Tuning a minibinder against a Streptomyces oxidase

The target is a putative pyridoxine/pyridoxamine 5'-phosphate oxidase from Streptomyces.

Target sequence: MVAAGQTEPHTVSLATSDESGLPDVRIVMLHGADETGWSFASHAGSRKGRHLSARPYAALCFYWPVLGRQVRVRGPVSAAPSKEAQGDLHARSTGALAAALTGRQSEILGSVEELTRASEAAWERARNEPEAPVASWTLYRLRPDEVEFFQGDAARRHVRLRYRSTGEEWTRELLWP

Starting binder sequence: KITMAELWKIINQAMIIMIIFSESGGKDEEAAEIFNSFWDALIKNADKKTPAEILKYFDGKVDIFIKLAKKRKKR

Co-folded model of the target and the binder:
Amino acid sequence: MVAAGQTEPHTVSLATSDESGLPDVRIVMLHGADETGWSFASHAGSRKGRHLSARPYAALCFYWPVLGRQVRVRGPVSAAPSKEAQGDLHARSTGALAAALTGRQSEILGSVEELTRASEAAWERARNEPEAPVASWTLYRLRPDEVEFFQGDAARRHVRLRYRSTGEEWTRELLWP
Amino acid sequence: KITMAELWKIINQAMIIMIIFSESGGKDEEAAEIFNSFWDALIKNADKKTPAEILKYFDGKVDIFIKLAKKRKKR
Repeated sequence: MVAAGQTEPHTVSLATSDESGLPDVRIVMLHGADETGWSFASHAGSRKGRHLSARPYAALCFYWPVLGRQVRVRGPVSAAPSKEAQGDLHARSTGALAAALTGRQSEILGSVEELTRASEAAWERARNEPEAPVASWTLYRLRPDEVEFFQGDAARRHVRLRYRSTGEEWTRELLWP
Repeated sequence: KITMAELWKIINQAMIIMIIFSESGGKDEEAAEIFNSFWDALIKNADKKTPAEILKYFDGKVDIFIKLAKKRKKR
């Protein structure tokens, strides 16, 4: 049973671009964060996966509308080693593995009934093979080169605080809103 | 000047606190107070304190909050 508050607490907007520079955006789940970067996962063959293969740069936007707060991050993206990606997948729920086993992210779906049947088969396999490999499952890491904190203000005196890499060090600046 | 390790720690702590606060539906008053204090220290002191000074200001409070959030996930 899933509590209502658990469905979206770690969601983030991920912006990528295709080989010609056209932007695209979608919500992903943040899988982790440490000094090597912020990680999220997807199939390499998905639209975002193809974008990151062609142009390995992305932006993340965390937004808390009630608090009027944002964190925006951008930087280069790399793929973690396959062994690490499989470990990430297999540490997740049976449902996460079942979704990954379906494996056709961003492909044209013929009908909702087709999705239901594929999902049921994938759930059966995930229950029977909790360590089933998914070769296309990729763990991406965004290493920031720019981070901005935003605090909204009712009197429109919004605060923007930007950290930006200058190579080996970082600067921080307040910006006009 | 700010190192990557210091910057990452500030950003990561802010994100962890926000995730924990969001998981409570915005109703955990202790979580809200800690998050607001951390966020205010970060934003209010952006031109006055180093990241290390800001992090020291919160001396372990984030760790306590993380433990409370883990208990809440079991509900």

All structures here are predicted, and the binding outcomes are computed from them rather than measured.

The first mutant is M15->Y + I19->Q + K73->S. In the starting design, our baseline, the binder's M15 rests against target W38, F62 and V71, and I19 against target H10, while K73 has no stable contact. Predicted binding is unchanged, so the baseline stays. Y15 lies against target L30 instead, and Q19 and S73 make no lasting contact. One hydrophobic contact may be standing in for others.

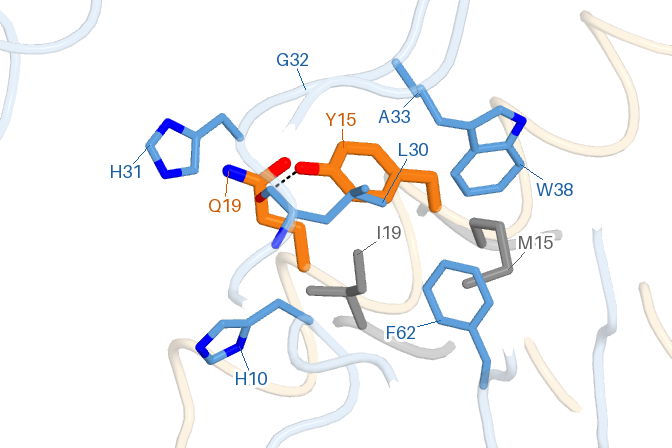
M15->Y and I19->Q near target H10, L30, W38 and F62, with old side chains gray, new ones orange and target residues blue. Each close-up shows one of several predicted models, with close polar atoms joined by dashes; the text follows the consensus of the predictions, so the two can differ.

Next comes M18->Y + W39->D + L42->V. Binder M18 touches target W64. On the second helix, W39 lies against target R69, V71 and F149 and hydrogen bonds to Q151, and L42 meets F149. Predicted affinity is far lower, and the mutant is dropped. No reliable binding mode emerges. Replacing a large, well-connected aromatic ring with a small charged group is a likely cause, though the other changes may contribute.

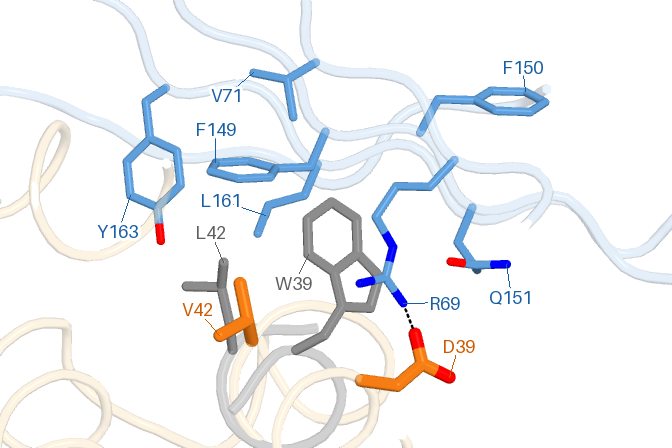
W39->D and L42->V beside target R69, V71, F149 and Q151.

Consider W8->K + I43->V + A46->E. Binder W8 leans on target D34 and E35, and I43 on V159 and L161. A46 touches target L161 and hydrogen bonds through its backbone to R172. Predicted binding stays level, and so the baseline stands. K8 and E46 have no stable partners, but V43 reaches target F149 and binder N12 gains a hydrogen bond to the D34 backbone. Gains may be offsetting losses.

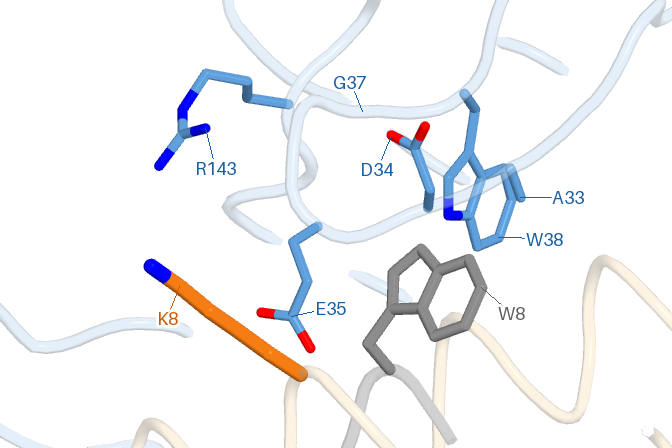
W8->K near target D34, E35 and W38.

M4->A shortens a binder side chain that rests on target W170. This is expected to neither help nor hurt, and it is not kept. A4 forms a backbone hydrogen bond with target E168, and binder N12 picks up D34, which may make up for the lost methionine contact.

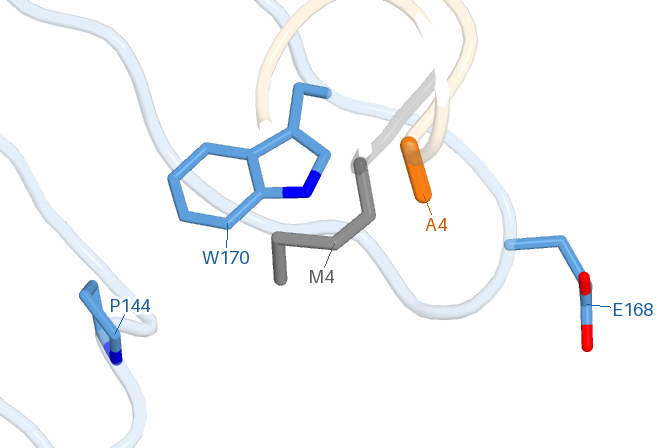
M4->A with target P144, E168 and W170.

In E23->A + F35->W + I43->V, the outgoing residues touch target P9, then L67 and R69, then V159 and L161, respectively. Predicted affinity is about the same, leaving the baseline in place. A23 loses its contact, W35 keeps both partners, and V43 sits against target F149 and V159. The two conservative changes seem to preserve the hydrophobic face of the second helix.

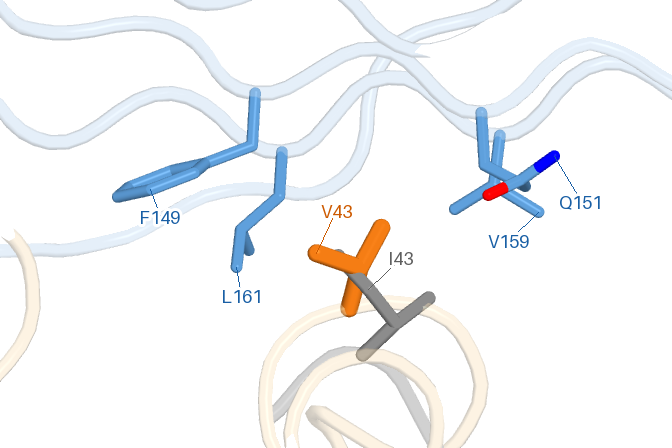
I43->V among target F149, V159 and L161.

Now take W8->L + I19->H + W39->Q. These remove the binder side chains lying on target D34 and E35, on H10, and on the patch around R69, V71 and F149. Predicted binding is reduced, and we discard the mutant. Its placement on the target is too uncertain to read contacts from. Both mutants lacking W39 have fared poorly, suggesting that this ring is an anchor, although neither changes it alone.

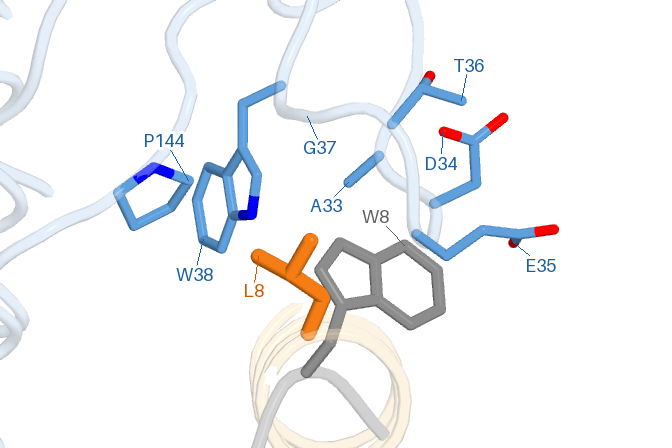
W8->L near target D34, E35 and W38.

The mutant M15->I + I43->D + K73->R alters the binder's contact with target W38, F62 and V71, its contact with V159 and L161, and a loop residue with no partner. It is expected to reduce affinity sharply and is set aside. The complex has no dependable modelled arrangement. Since valine is tolerated at 43, a plausible culprit is the aspartate, whose charge would be costly to bury against hydrophobic residues.

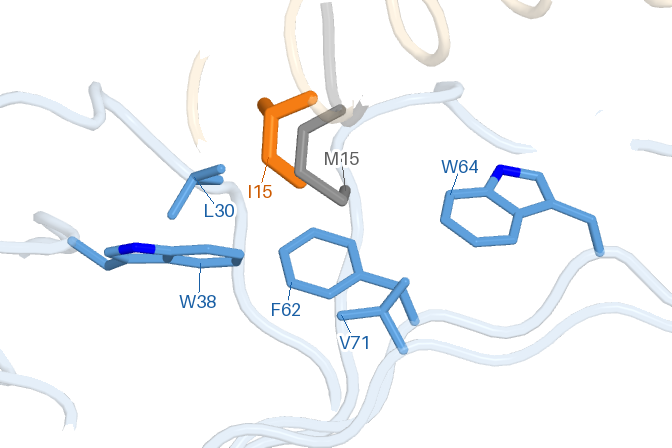
M15->I with target W38, F62, W64 and V71.

F35->V removes a binder ring that lies against target L67 and R69. Predicted binding is unchanged, and F35 stays. The valine only grazes R69, while binder M18 now reaches that residue. With both tryptophan and valine tolerated, position 35 appears undemanding about size.

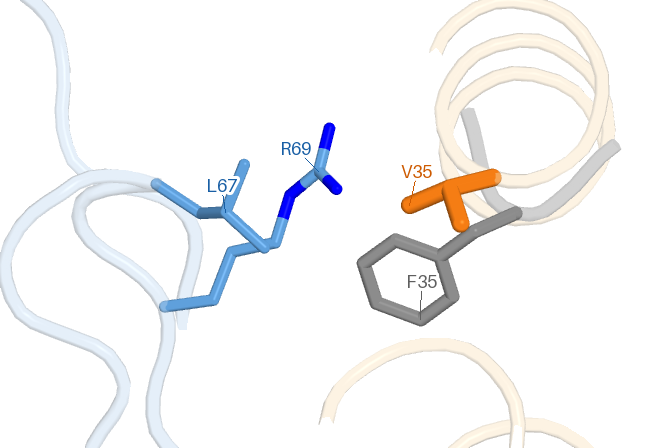
F35->V beside target L67 and R69.

We turn to I11->Q + I19->S + A46->V. Binder I11 nestles against target W38 and V147, I19 meets H10, and A46 contacts L161 and R172. Predicted affinity is lower, so none is retained. The model cannot settle on a bound position. A polar glutamine seems ill suited to the hydrophobic surroundings of position 11, but a branched valine at 46 could also be responsible.

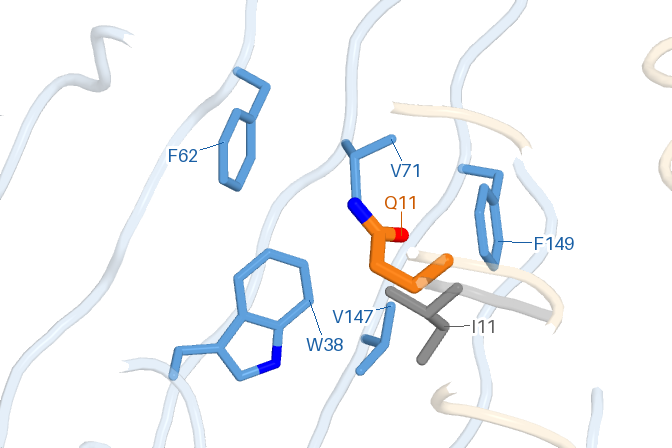
I11->Q among target W38, F62, V71, V147 and F149.

I2->V + W8->V + M18->A makes three side chains smaller. Binder I2 touches target Y163 and R172 and shares a backbone hydrogen bond with W170; W8 lies on D34 and E35, and M18 on W64. Predicted binding is greatly improved, and this becomes the baseline. V2 rests on target Y163 and W170, V8 moves onto G37 and W38, and A18 still meets W64. Binder M4 gains target T36, R143 and P144. Less bulk may let the first helix seat more closely, though no single change can be credited.

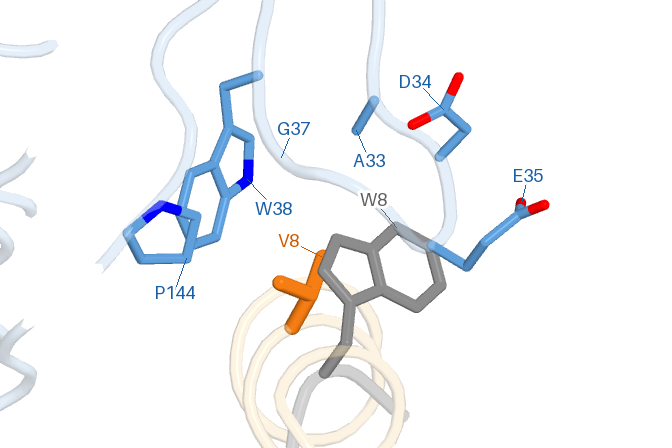
W8->V near target D34, E35, G37 and W38.

On this new baseline, A14->I enlarges a binder residue facing target W64. The change is expected to enhance affinity, and we carry it forward. I14 keeps the same partner, while the contacts of binder L7 with target F149 and binder W39 with target W64 disappear. The larger side chain may cover the indole ring better, but the contacts alone do not explain the gain.

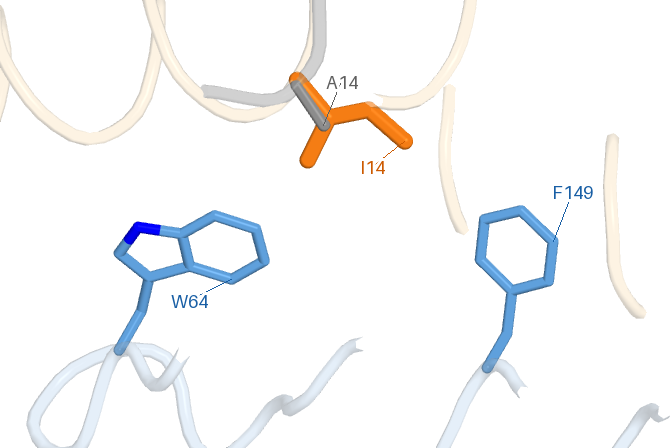
A14->I with target W64 and F149.

M4->R puts a charge where the binder's methionine now sits among target T36, R143, P144 and W170. This is expected to hurt, so M4 remains. The arginine keeps those neighbors and hydrogen bonds to the P144 backbone, but it comes close to the positive R143. Farther away, several contacts go, including a salt bridge from binder D40 to target R69. Alanine was tolerated on the earlier baseline, so charge repulsion is a likelier explanation than the loss of methionine itself.

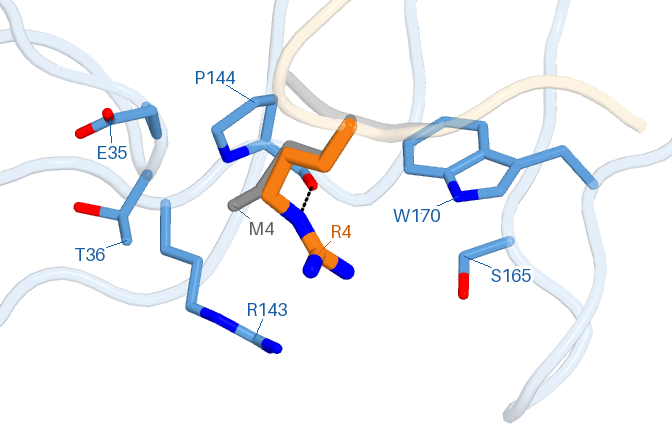
M4->R near target T36, R143, P144 and W170.

I19->S, now on its own, removes the binder isoleucine next to target H10. Predicted affinity holds steady, and the baseline keeps I19. The serine makes no lasting contact, so this interaction appears dispensable. That suggests the earlier loss with I11->Q + I19->S + A46->V came from its other changes.

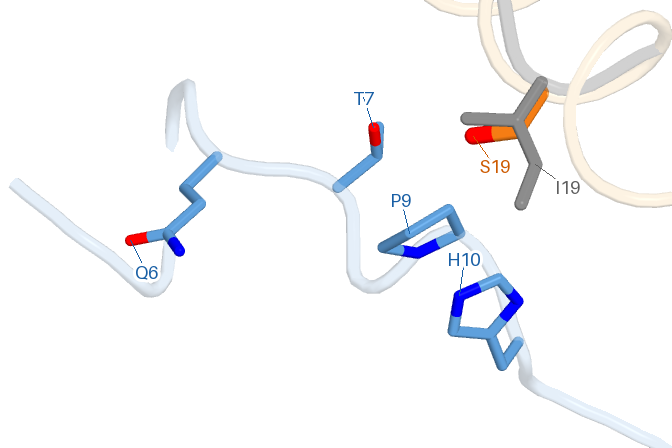
I19->S near target P9 and H10.

Next is N12->E + F21->L + A46->L. Binder N12 lies against target W38 and hydrogen bonds to it, F21 touches V66 and L67, and A46 meets L161 and R172. Predicted binding is reduced, and the mutant is not adopted. E12 only brushes target A33, and L21 loses its partners. L46 keeps its contacts and adds target L174, but binder D40 loses its salt bridge. The contacts given up at 12 and 21 probably outweigh that addition.

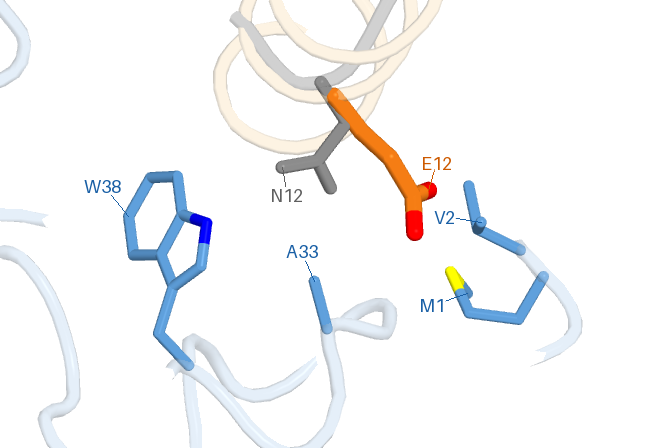
N12->E near target A33 and W38.

E23->S replaces a binder glutamate that just skims target T7. No change in affinity is expected, and the baseline stays. The serine makes a similarly faint contact with target E8. As with the earlier alanine, the result suggests a peripheral position.

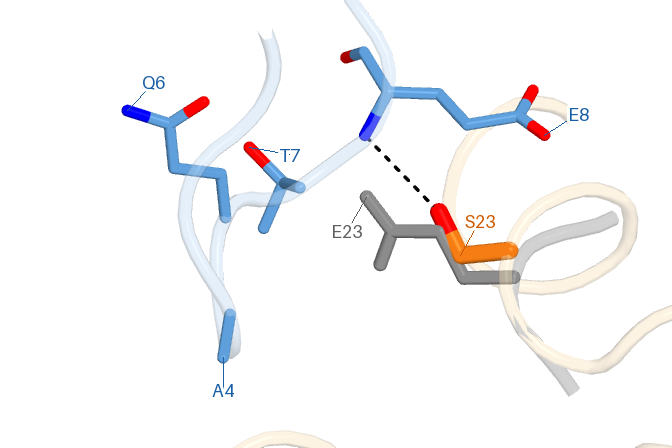
E23->S beside target T7 and E8.

In L7->V + V8->M + A46->E, binder L7 starts against target Y163 and W170, V8 against G37, W38 and P144, and A46 against L161 and R172. Predicted affinity is much lower, and we keep the baseline. V7 and M8 hold the same partners, but E46 has none, and binder M4, A5 and I11 lose target T36, E35 and F62, respectively. A46->E was tolerated in an earlier combination, so the changes at 7 and 8 may be unsettling the more closely seated first helix.

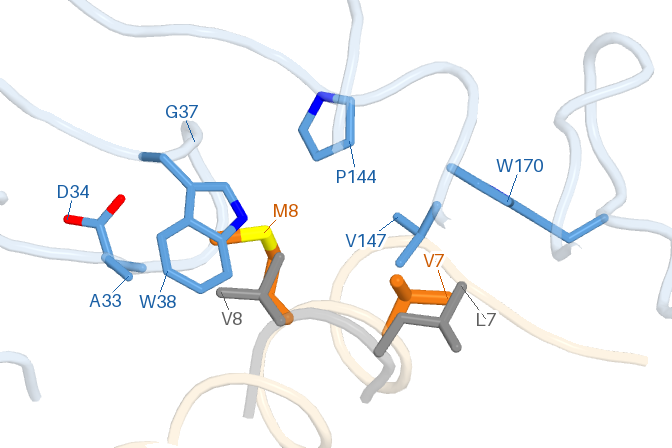
V8->M and L7->V near target G37, W38, P144 and W170.

Consider N12->M + M15->S + G26->N. Binder N12 hydrogen bonds to target W38, M15 now touches H10, L30, F62 and W64, and G26 has no partner. Together they are expected to enhance affinity, and the mutant becomes the baseline. M12 spreads across target H10, L30, A33, W38 and F62. S15 hydrogen bonds to H10 while still touching F62, and N26 reaches V66. Positions 12 and 15 lie a helical turn apart, so shrinking one plausibly makes room for the other, though the three changes are not tested separately.

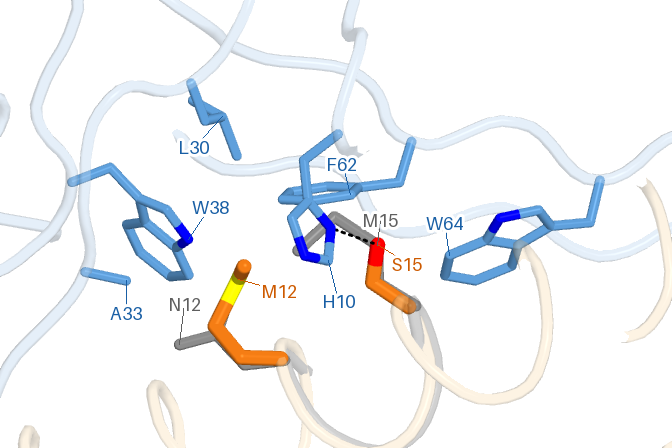
N12->M and M15->S among target H10, L30, A33, W38 and F62.

This last baseline is the best design overall, with far higher predicted affinity than the start and a confidently modelled interface. It carries I2->V + W8->V + N12->M + A14->I + M15->S + M18->A + G26->N.

Final binder sequence: KVTMAELVKIIMQISIIAIIFSESGNKDEEAAEIFNSFWDALIKNADKKTPAEILKYFDGKVDIFIKLAKKRKKR

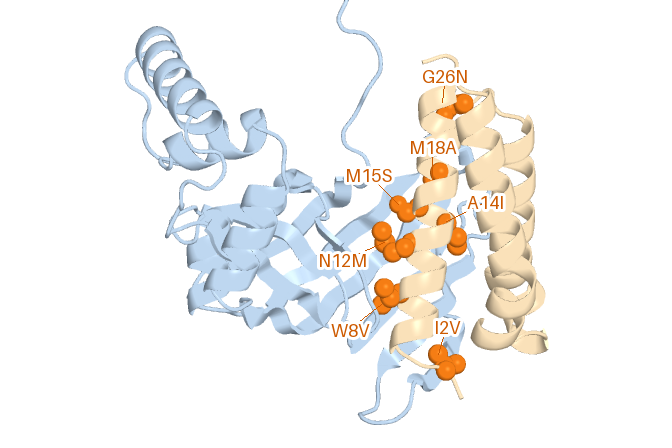
The final complex, with the target pale blue, the binder pale orange and side chains that differ from the start as orange spheres.

The predictions favor a binder that covers this target's aromatic surface with well-fitted hydrophobic side chains. On the first helix, that means I11 and M12 against target W38 and F62, and isoleucine rather than alanine at 14 against W64. Small residues at 8, 15 and 18 accompany them, with S15 hydrogen bonding to target H10. Binder V2, M4 and L7 gather around target W170. On the second helix, the predictions favor keeping W39 against target R69, V71 and F149, an aliphatic residue at 43, and alanine at 46. Positions 19, 23 and 35 appear more forgiving.

The clearest thing to avoid is a positive charge at binder position 4, beside target R143. Evidence from combined changes also argues against polar or charged residues at 11, 39 and 43, and against shortening L7 while enlarging V8.